A phenylalanine in a loop of the target, a STAS domain-containing protein from Rhodospirillales, sat at the centre of the site examined here. The binder was a nanobody.

Target sequence: MDYAFTTIEGCDGILLSGRCTYEDGTRFHDMLRDWDFAASPKVPIDLRFVTFIDSAAIGMMFILANRCREAGGHIIASGAAPHILRALRRAALDRYMEFR

Starting nanobody: QVQLQESGGGLVQAGGSLRLSCAASGSISSIGTMGWYRQAPGKEREFVAAIDSYRDTNYADSVKGRFTISRDNAKNTVYLQMNSLKPEDTAVYYCAVVVSGRRSVLYWGQGTQVTVSS

Structure prediction before any mutation:
């Protein structure tokens, strides 16, 4: 998993890319530590470059959504490929973030 | 720093083919996912295709079956083979490359024009 903090539609946001798996726990933790949840009520996440996601990485996405909600914000995830979006929806992640 | 050079755009008749190339150069430690976006006049930039370092791929539904993304890691180059081109494929095509690091960086190319005439 690669993550980049970048501007998405005029807001500070996150691009995720590559394979997001159970092996990415440390990198995901670093991303959560480095992101300023209090600075923005909206967190755009670009998923267009995500090619694979497993159940552990979906769990990490729930942690991200919870951290954002606790800070009074919400996540807008965009551009997931059909097989990625299907996995995220089957896990009910769409109850915790907006998919576009 | 990293520079992206797109090439291979041009004018082609509907049903024709083009191959786009994008070469990354400069101080490159590691390249992650590479991809293509496009922007038609009056429209927002849209995703076309991506390929990761394991060569797993994603395609937009509108190009699936017609376009093929590939990469040559020795040349730090990503390709987009575009077959069965339609007038709706007319756009400026942008290369996008993730350079991996402690915090990864996304680079964009300057774009190359593809025009498909009917």
């Amino acid at each position: 998993m690669d993550y980049a903090f970048t501007t998405i539609e005029g807001c500070d946001g996150i691009l995720l890319s590559g394979r997001c798996t159970y092996e990415d726990g440390t990198r995901f933790h670093d991303m959560l530590r480095d992101w300023d949840f209090a600075a923005s009520p909206k967190v755009p996440i670009d998923l267009r470059f995500v090619t694979f996601i497993d159940s552990a990485a979906i769990g990490m996405m729930f942690i991200l959504a919870n951290r954002c909600r606790e800070a009074g914000g919400h996540i807008i995830a965009s551009g997931a490929a059909p097989h990625i979006l299907r996995a995220l929806r089957r896990a009910a992640l769409d109850r915790y973030m907006e998919f576009r | 720093q990293v520079q992206l050079q797109e090439s291979g755009g041009g004018l082609v008749q509907a049903g024709g083919s083009l191959r786009l190339s994008c070469a990354a150069s400069g101080s490159i430690s590691s390249i992650g996912t590479m991809g293509w976006y496009r922007q038609a006049p009056g429209k927002e930039r849209e995703f076309v295709a991506a390929i990761d370092s394991y060569r797993d791929t994603n395609y937009a539904d509108s190009v699936k079956g017609r376009f093929t993304i590939s990469r040559d890691n020795a040349k730090n180059t990503v390709y987009l083979q575009m077959n069965s081109l339609k007038p709706e494929d007319t756009a400026v095509y942008y290369c996008a490359v993730v350079v991996s690091g402690r915090r990864s960086v996304l680079y964009w190319g300057q774009g190359t024009q593809v025009t498909v005439s009917s």

All structures were modelled, and every outcome reflects a computed score rather than a measured affinity. Numbering is sequential along each chain, not an antibody scheme, and residues are the nanobody's unless assigned to the target.

Initially, Thr33, Tyr37, Phe47, Ala50, Ala96 and Val98 surrounded target Phe49. CDR2 met target Arg19 and Thr51, while CDR3 reached the target's first strand and a charged helix. Each candidate was compared with the baseline, the best design up to that point.

## Candidate 1

T33Q + L106F was predicted to be severely damaging, leaving no reliable pose. Thr33 in CDR1 had hydrogen-bonded to the backbone of target Gly18 and touched target Phe49, while Leu106 in CDR3 had grazed target Leu15 and Phe49. Either larger replacement may have crowded the interface.

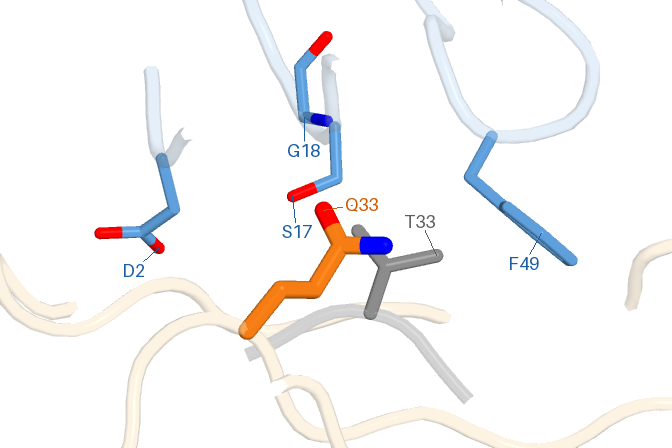
T33Q near target Gly18 and Phe49, with the old side chain gray, the new one orange and target residues blue. Throughout, dashed lines are the polar contacts of just the one model drawn; a bond that most other predictions lack is treated as absent in the text.

## Candidate 2

Y54G + G101A + R102Y was tolerated in the prediction, scoring about level. Removing Tyr54 from CDR2 cost its contact with target Arg19. In CDR3, Ala101 kept the backbone hydrogen bond to target Arg27, and Tyr102 replaced a like-charge encounter with hydrogen bonds to target Arg33 and Asp34. Gains and losses may have cancelled, and the baseline stood.

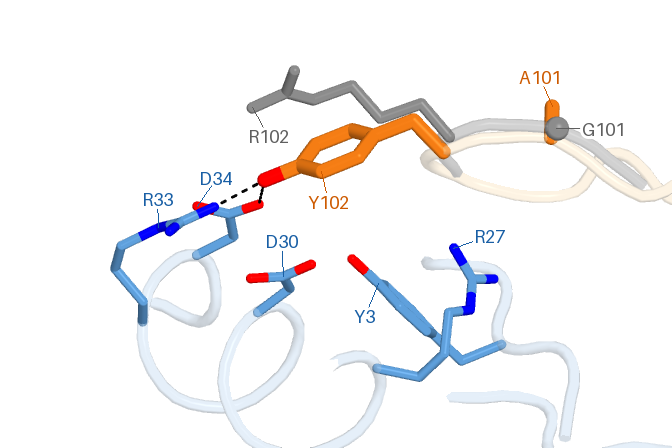
R102Y + G101A beside target Arg27, Asp30, Arg33 and Asp34.

## Candidate 3

With T33A + A50G + Y54R, predicted binding was much weaker, and no dependable complex emerged. The changes removed the hydroxyl of Thr33, stripped a methyl group from beside target Phe49 and put a positive charge near target Arg19. Their effects could not be separated.

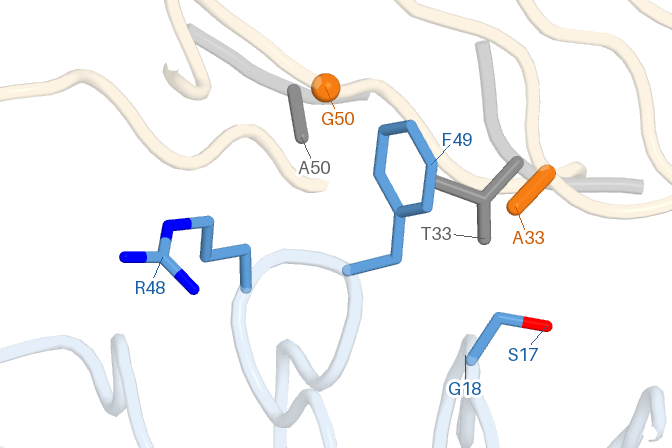
T33A + A50G near target Gly18 and Phe49.

## Candidate 4

D56Y + S104K came out far behind in the prediction, without a trustworthy pose. Asp56 in CDR2 had formed a salt bridge with target Arg19, which tyrosine cannot do. Ser104 in CDR3 had hydrogen-bonded to target Asp2 and paired backbones with target Tyr3, where lysine may have been too long.

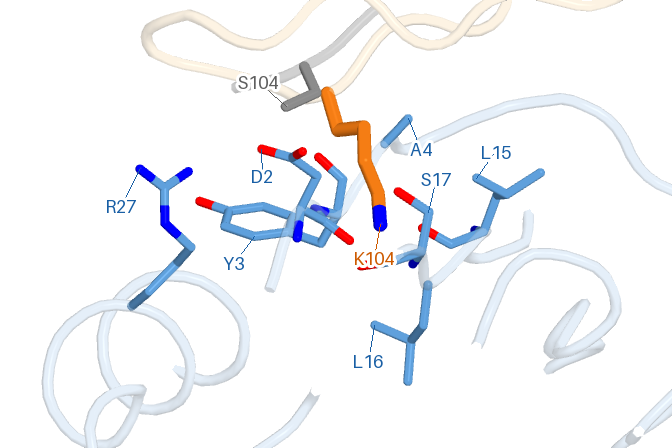
S104K laid onto the earlier design's pose, near target Asp2 and Tyr3.

## Candidate 5

S100R + R103W was predicted to weaken binding. Arg100 in CDR3 turned a hydrogen bond with target Asp2 into a salt bridge. However, Trp103 gave up arginine's salt bridge with target Asp34 and its contact with target Phe5, and Ser104 lost its backbone pairing. These losses plausibly outweighed the gain.

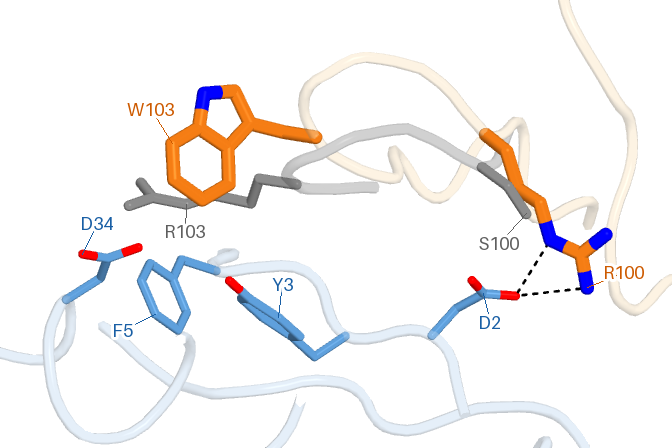
R103W + S100R near target Asp2, Tyr3, Phe5 and Asp34.

## Candidate 6

A50F + D56I + N58V was far inferior by the score and could not be placed reliably. These CDR2 changes added bulk beside target Phe49 and removed the polar groups that had engaged target Arg19 and the backbone of target Val50. Greater hydrophobicity apparently could not replace fit and hydrogen bonding.

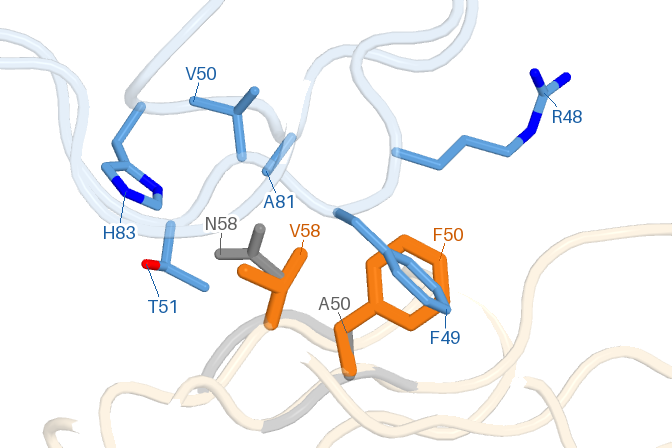
N58V + A50F laid onto the earlier design's pose, near target Phe49 and Val50.

## Candidate 7

S53T + S100R was predicted to strengthen binding and became the baseline. Position 53 in CDR2 made no lasting contact either way. Arg100 again formed a salt bridge with target Asp2, despite lying near target Arg27, while Val98 and Ser104 let go of that aspartate. Ser104 kept its backbone pairing this time, and the new charge pair was the likelier source of the gain.

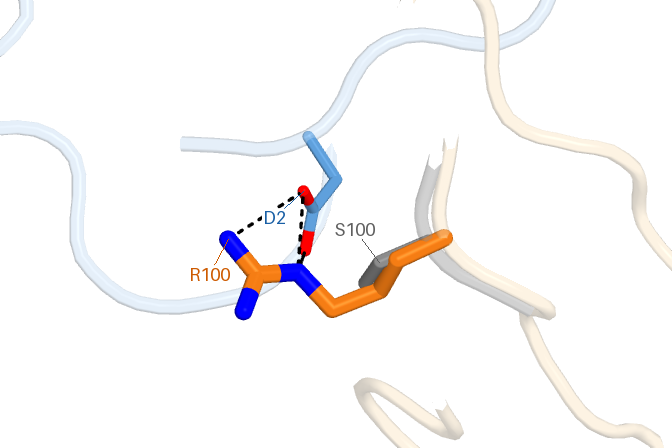
S100R beside target Asp2.

## Candidate 8

S29L + S30R + A96L came out ahead in the prediction and was carried forward. Neither CDR1 position contacted the target steadily. Leu96 in CDR3 lay against target Phe49 as alanine had, perhaps filling the space more fully. Leu106 also gained contacts with target Ala4 and Thr6, and Asn58 a hydrogen bond to the backbone of target Arg48.

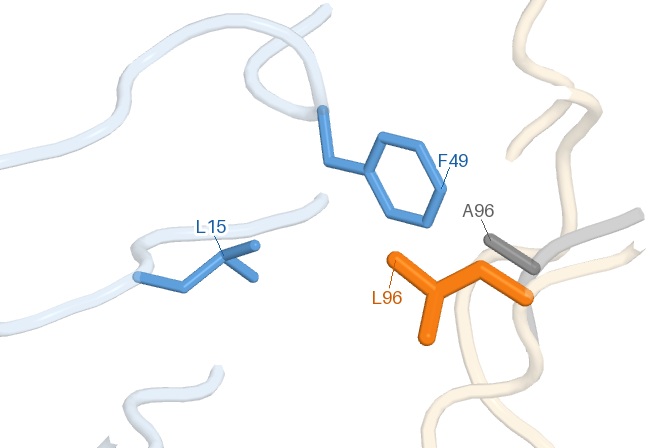
A96L near target Leu15 and Phe49.

## Candidate 9

R55G + V105E was predicted to be advantageous and joined the baseline. Neither position 55 in CDR2 nor position 105 in CDR3 touched the target consistently, before or after, so the contacts did not explain the result.

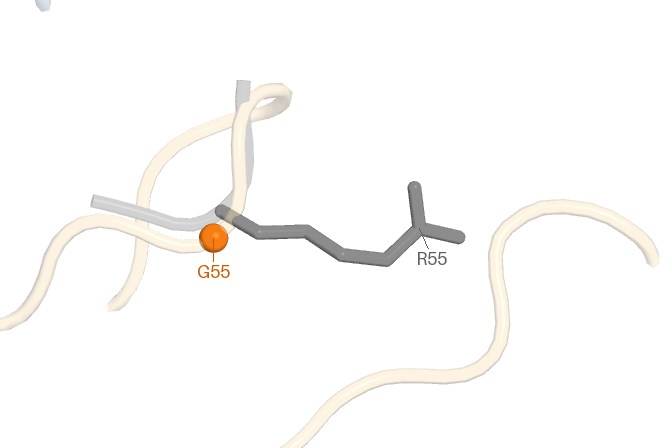
R55G, with no target residue close enough to be drawn.

## Candidate 10

G35L + G101A was predicted to weaken binding sharply, and no credible pose remained. Gly35 in CDR1 had just brushed target Phe49. Since Ala101 had preserved its backbone bond in candidate 2, suspicion fell on Leu35, which may have occupied space the target's ring needed.

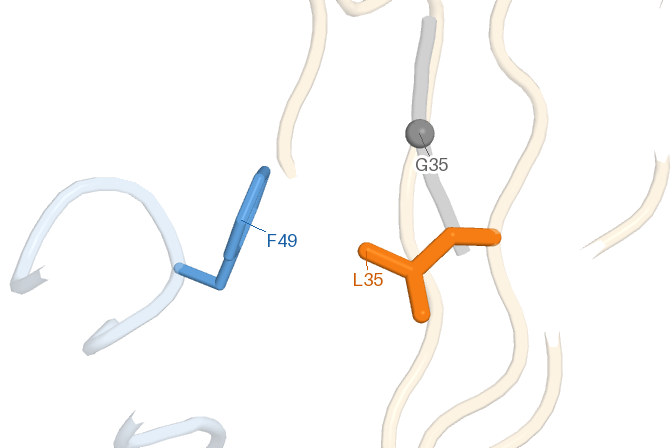
G35L beside target Phe49.

## Candidate 11

T33S + L106I left predicted binding essentially unchanged and was not adopted. Ser33 retained threonine's contacts with target Gly18 and Phe49, and Ile106 still rested against target Ala4, Thr6 and Leu15. Elsewhere, the salt bridge from Asp56 to target Arg19 disappeared, suggesting it was not indispensable.

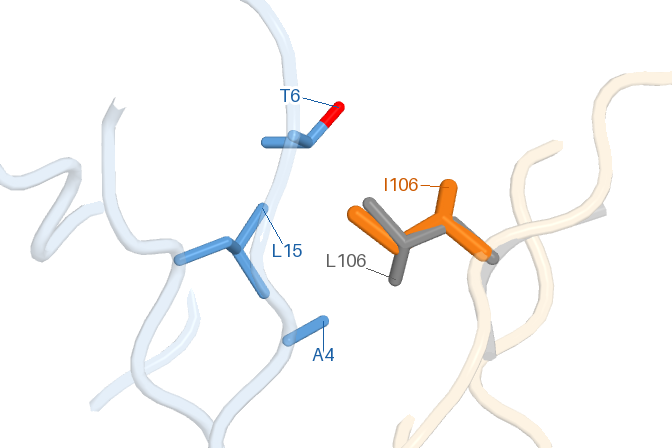
L106I against target Ala4, Thr6 and Leu15.

## Candidate 12

For R103Y + S104D, predicted binding was far weaker, with no reliable placement. Arg103 had lain along target Tyr3 and Phe5, and Ser104 had paired with the backbone of target Tyr3. Aspartate may have been repelled by target Asp2, though tyrosine could also have disturbed the loop.

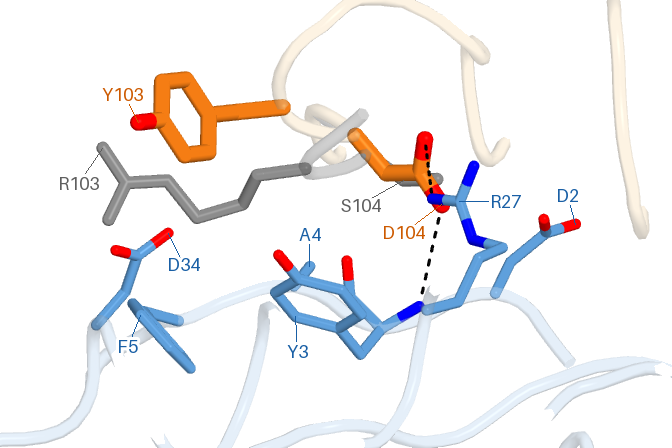
S104D + R103Y near target Asp2, Tyr3 and Phe5.

## Candidate 13

R100S + R102Y was inferior by the score. Ser100 reverted to a hydrogen bond with target Asp2. In this baseline, Arg102 formed salt bridges with target Asp30 and Asp34; Tyr102 lost both and made a backbone hydrogen bond to target Tyr3. Losing charge pairs at the two positions probably accounted for the decline.

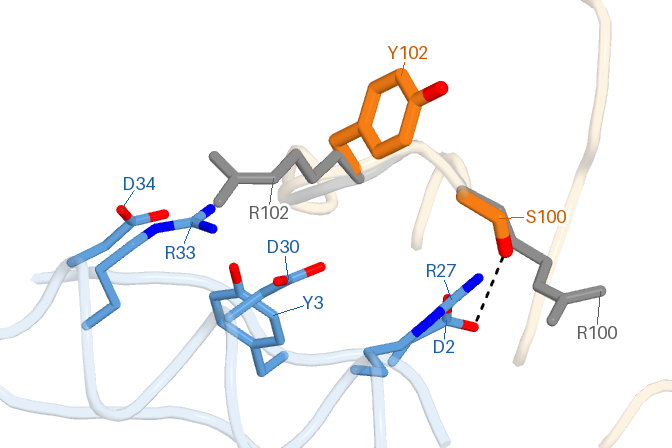
R102Y + R100S near target Asp2, Tyr3, Asp30 and Asp34.

## Candidate 14

T33G + Y54T came out behind in the prediction. Gly33 lost the hydrogen bond to target Gly18 and only skimmed target Phe49, while Thr54 hardly reached target Arg19. Asn58 also lost its bond to target Val50. Alongside the glutamine, alanine and serine variants, this suggested that position 33 suited a small hydroxyl-bearing side chain.

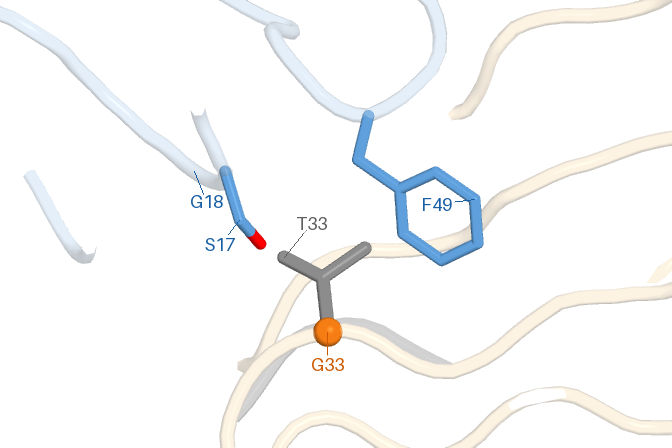
T33G near target Ser17, Gly18 and Phe49.

## Candidate 15

G35S + L106F was predicted to be highly damaging and gave no convincing pose. Serine added a polar group close to target Phe49. Phenylalanine put a rigid ring where leucine and isoleucine had both fitted against target Ala4, Thr6 and Leu15. Either could have obstructed the fit.

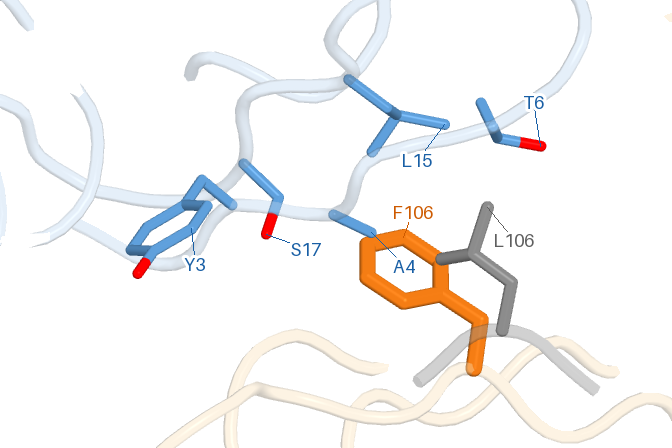
L106F near target Ala4, Thr6 and Leu15.

## Candidate 16

G35M + V98N + R102N fell far behind in the prediction, its placement uncertain. Methionine added bulk near target Phe49, Asn98 replaced a nonpolar CDR3 contact with that ring, and Asn102 lacked the charge to pair with target Asp30 and Asp34. Any of these might have contributed.

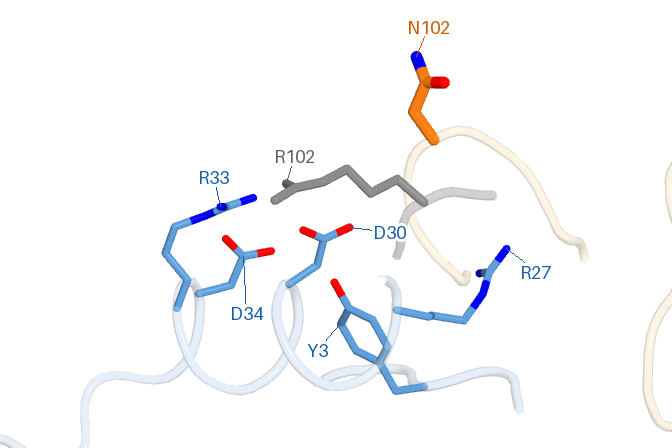
R102N laid onto the earlier design's pose, near target Asp30 and Asp34.

## Candidate 17

N58R + L96A + R100S was predicted to weaken binding greatly. Arg58 hydrogen-bonded to the backbones of target Leu47, Arg48 and Gly79, but no longer to target Val50. Ala96 offered target Phe49 less surface, and the salt bridges from position 100 to target Asp2 and from Arg102 to target Asp30 vanished. The new hydrogen bonds evidently did not compensate.

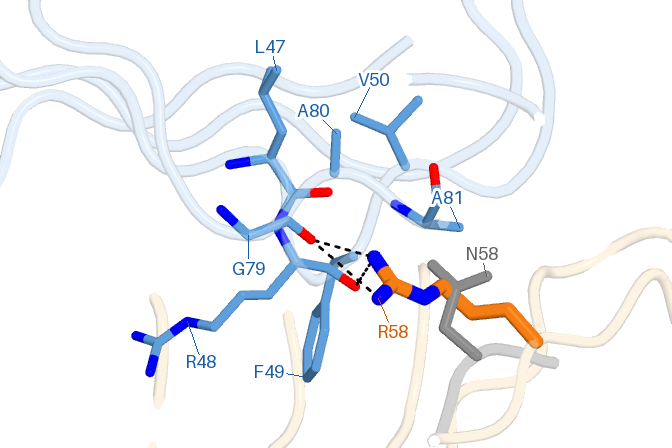
N58R near target Leu47, Arg48, Val50 and Gly79.

## What the predictions favor

The best design was candidate 9, carrying S29L + S30R + S53T + R55G + A96L + S100R + V105E. It was far superior to the start by the score, with a confidently modelled interface.

Final nanobody: QVQLQESGGGLVQAGGSLRLSCAASGSILRIGTMGWYRQAPGKEREFVAAIDTYGDTNYADSVKGRFTISRDNAKNTVYLQMNSLKPEDTAVYYCLVVVRGRRSELYWGQGTQVTVSS

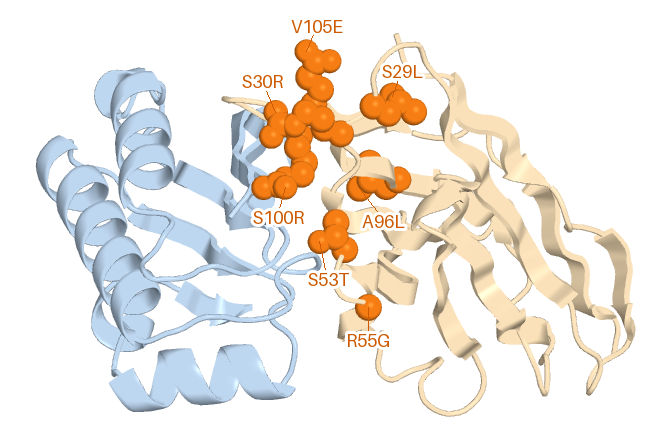
The final complex, with the target pale blue, the nanobody pale orange and side chains that differ from the start as orange spheres.

The predictions favored a close, largely nonpolar cradle for target Phe49, built from framework Tyr37 and Phe47 with Ala50, Leu96 and Val98, and with glycine at 35 leaving room. They favored threonine or serine at 33 for the backbone of target Gly18, and leucine or isoleucine at 106 against the target's strands.

Around this core, the preferred design placed Arg100 by target Asp2 and Arg102 by target Asp30 and Asp34, while Arg103 and Ser104 followed the target's first strand. In CDR2, it kept Tyr54 by target Arg19 and the hydrogen bonds of Asp52 and Asn58 to the target's central loop.

The predictions argued against any side chain at 35, aromatic residues at 103 or 106, charge at 104 and replacement of Asn58. Because changes always came in groups, these preferences remained inferences from combinations.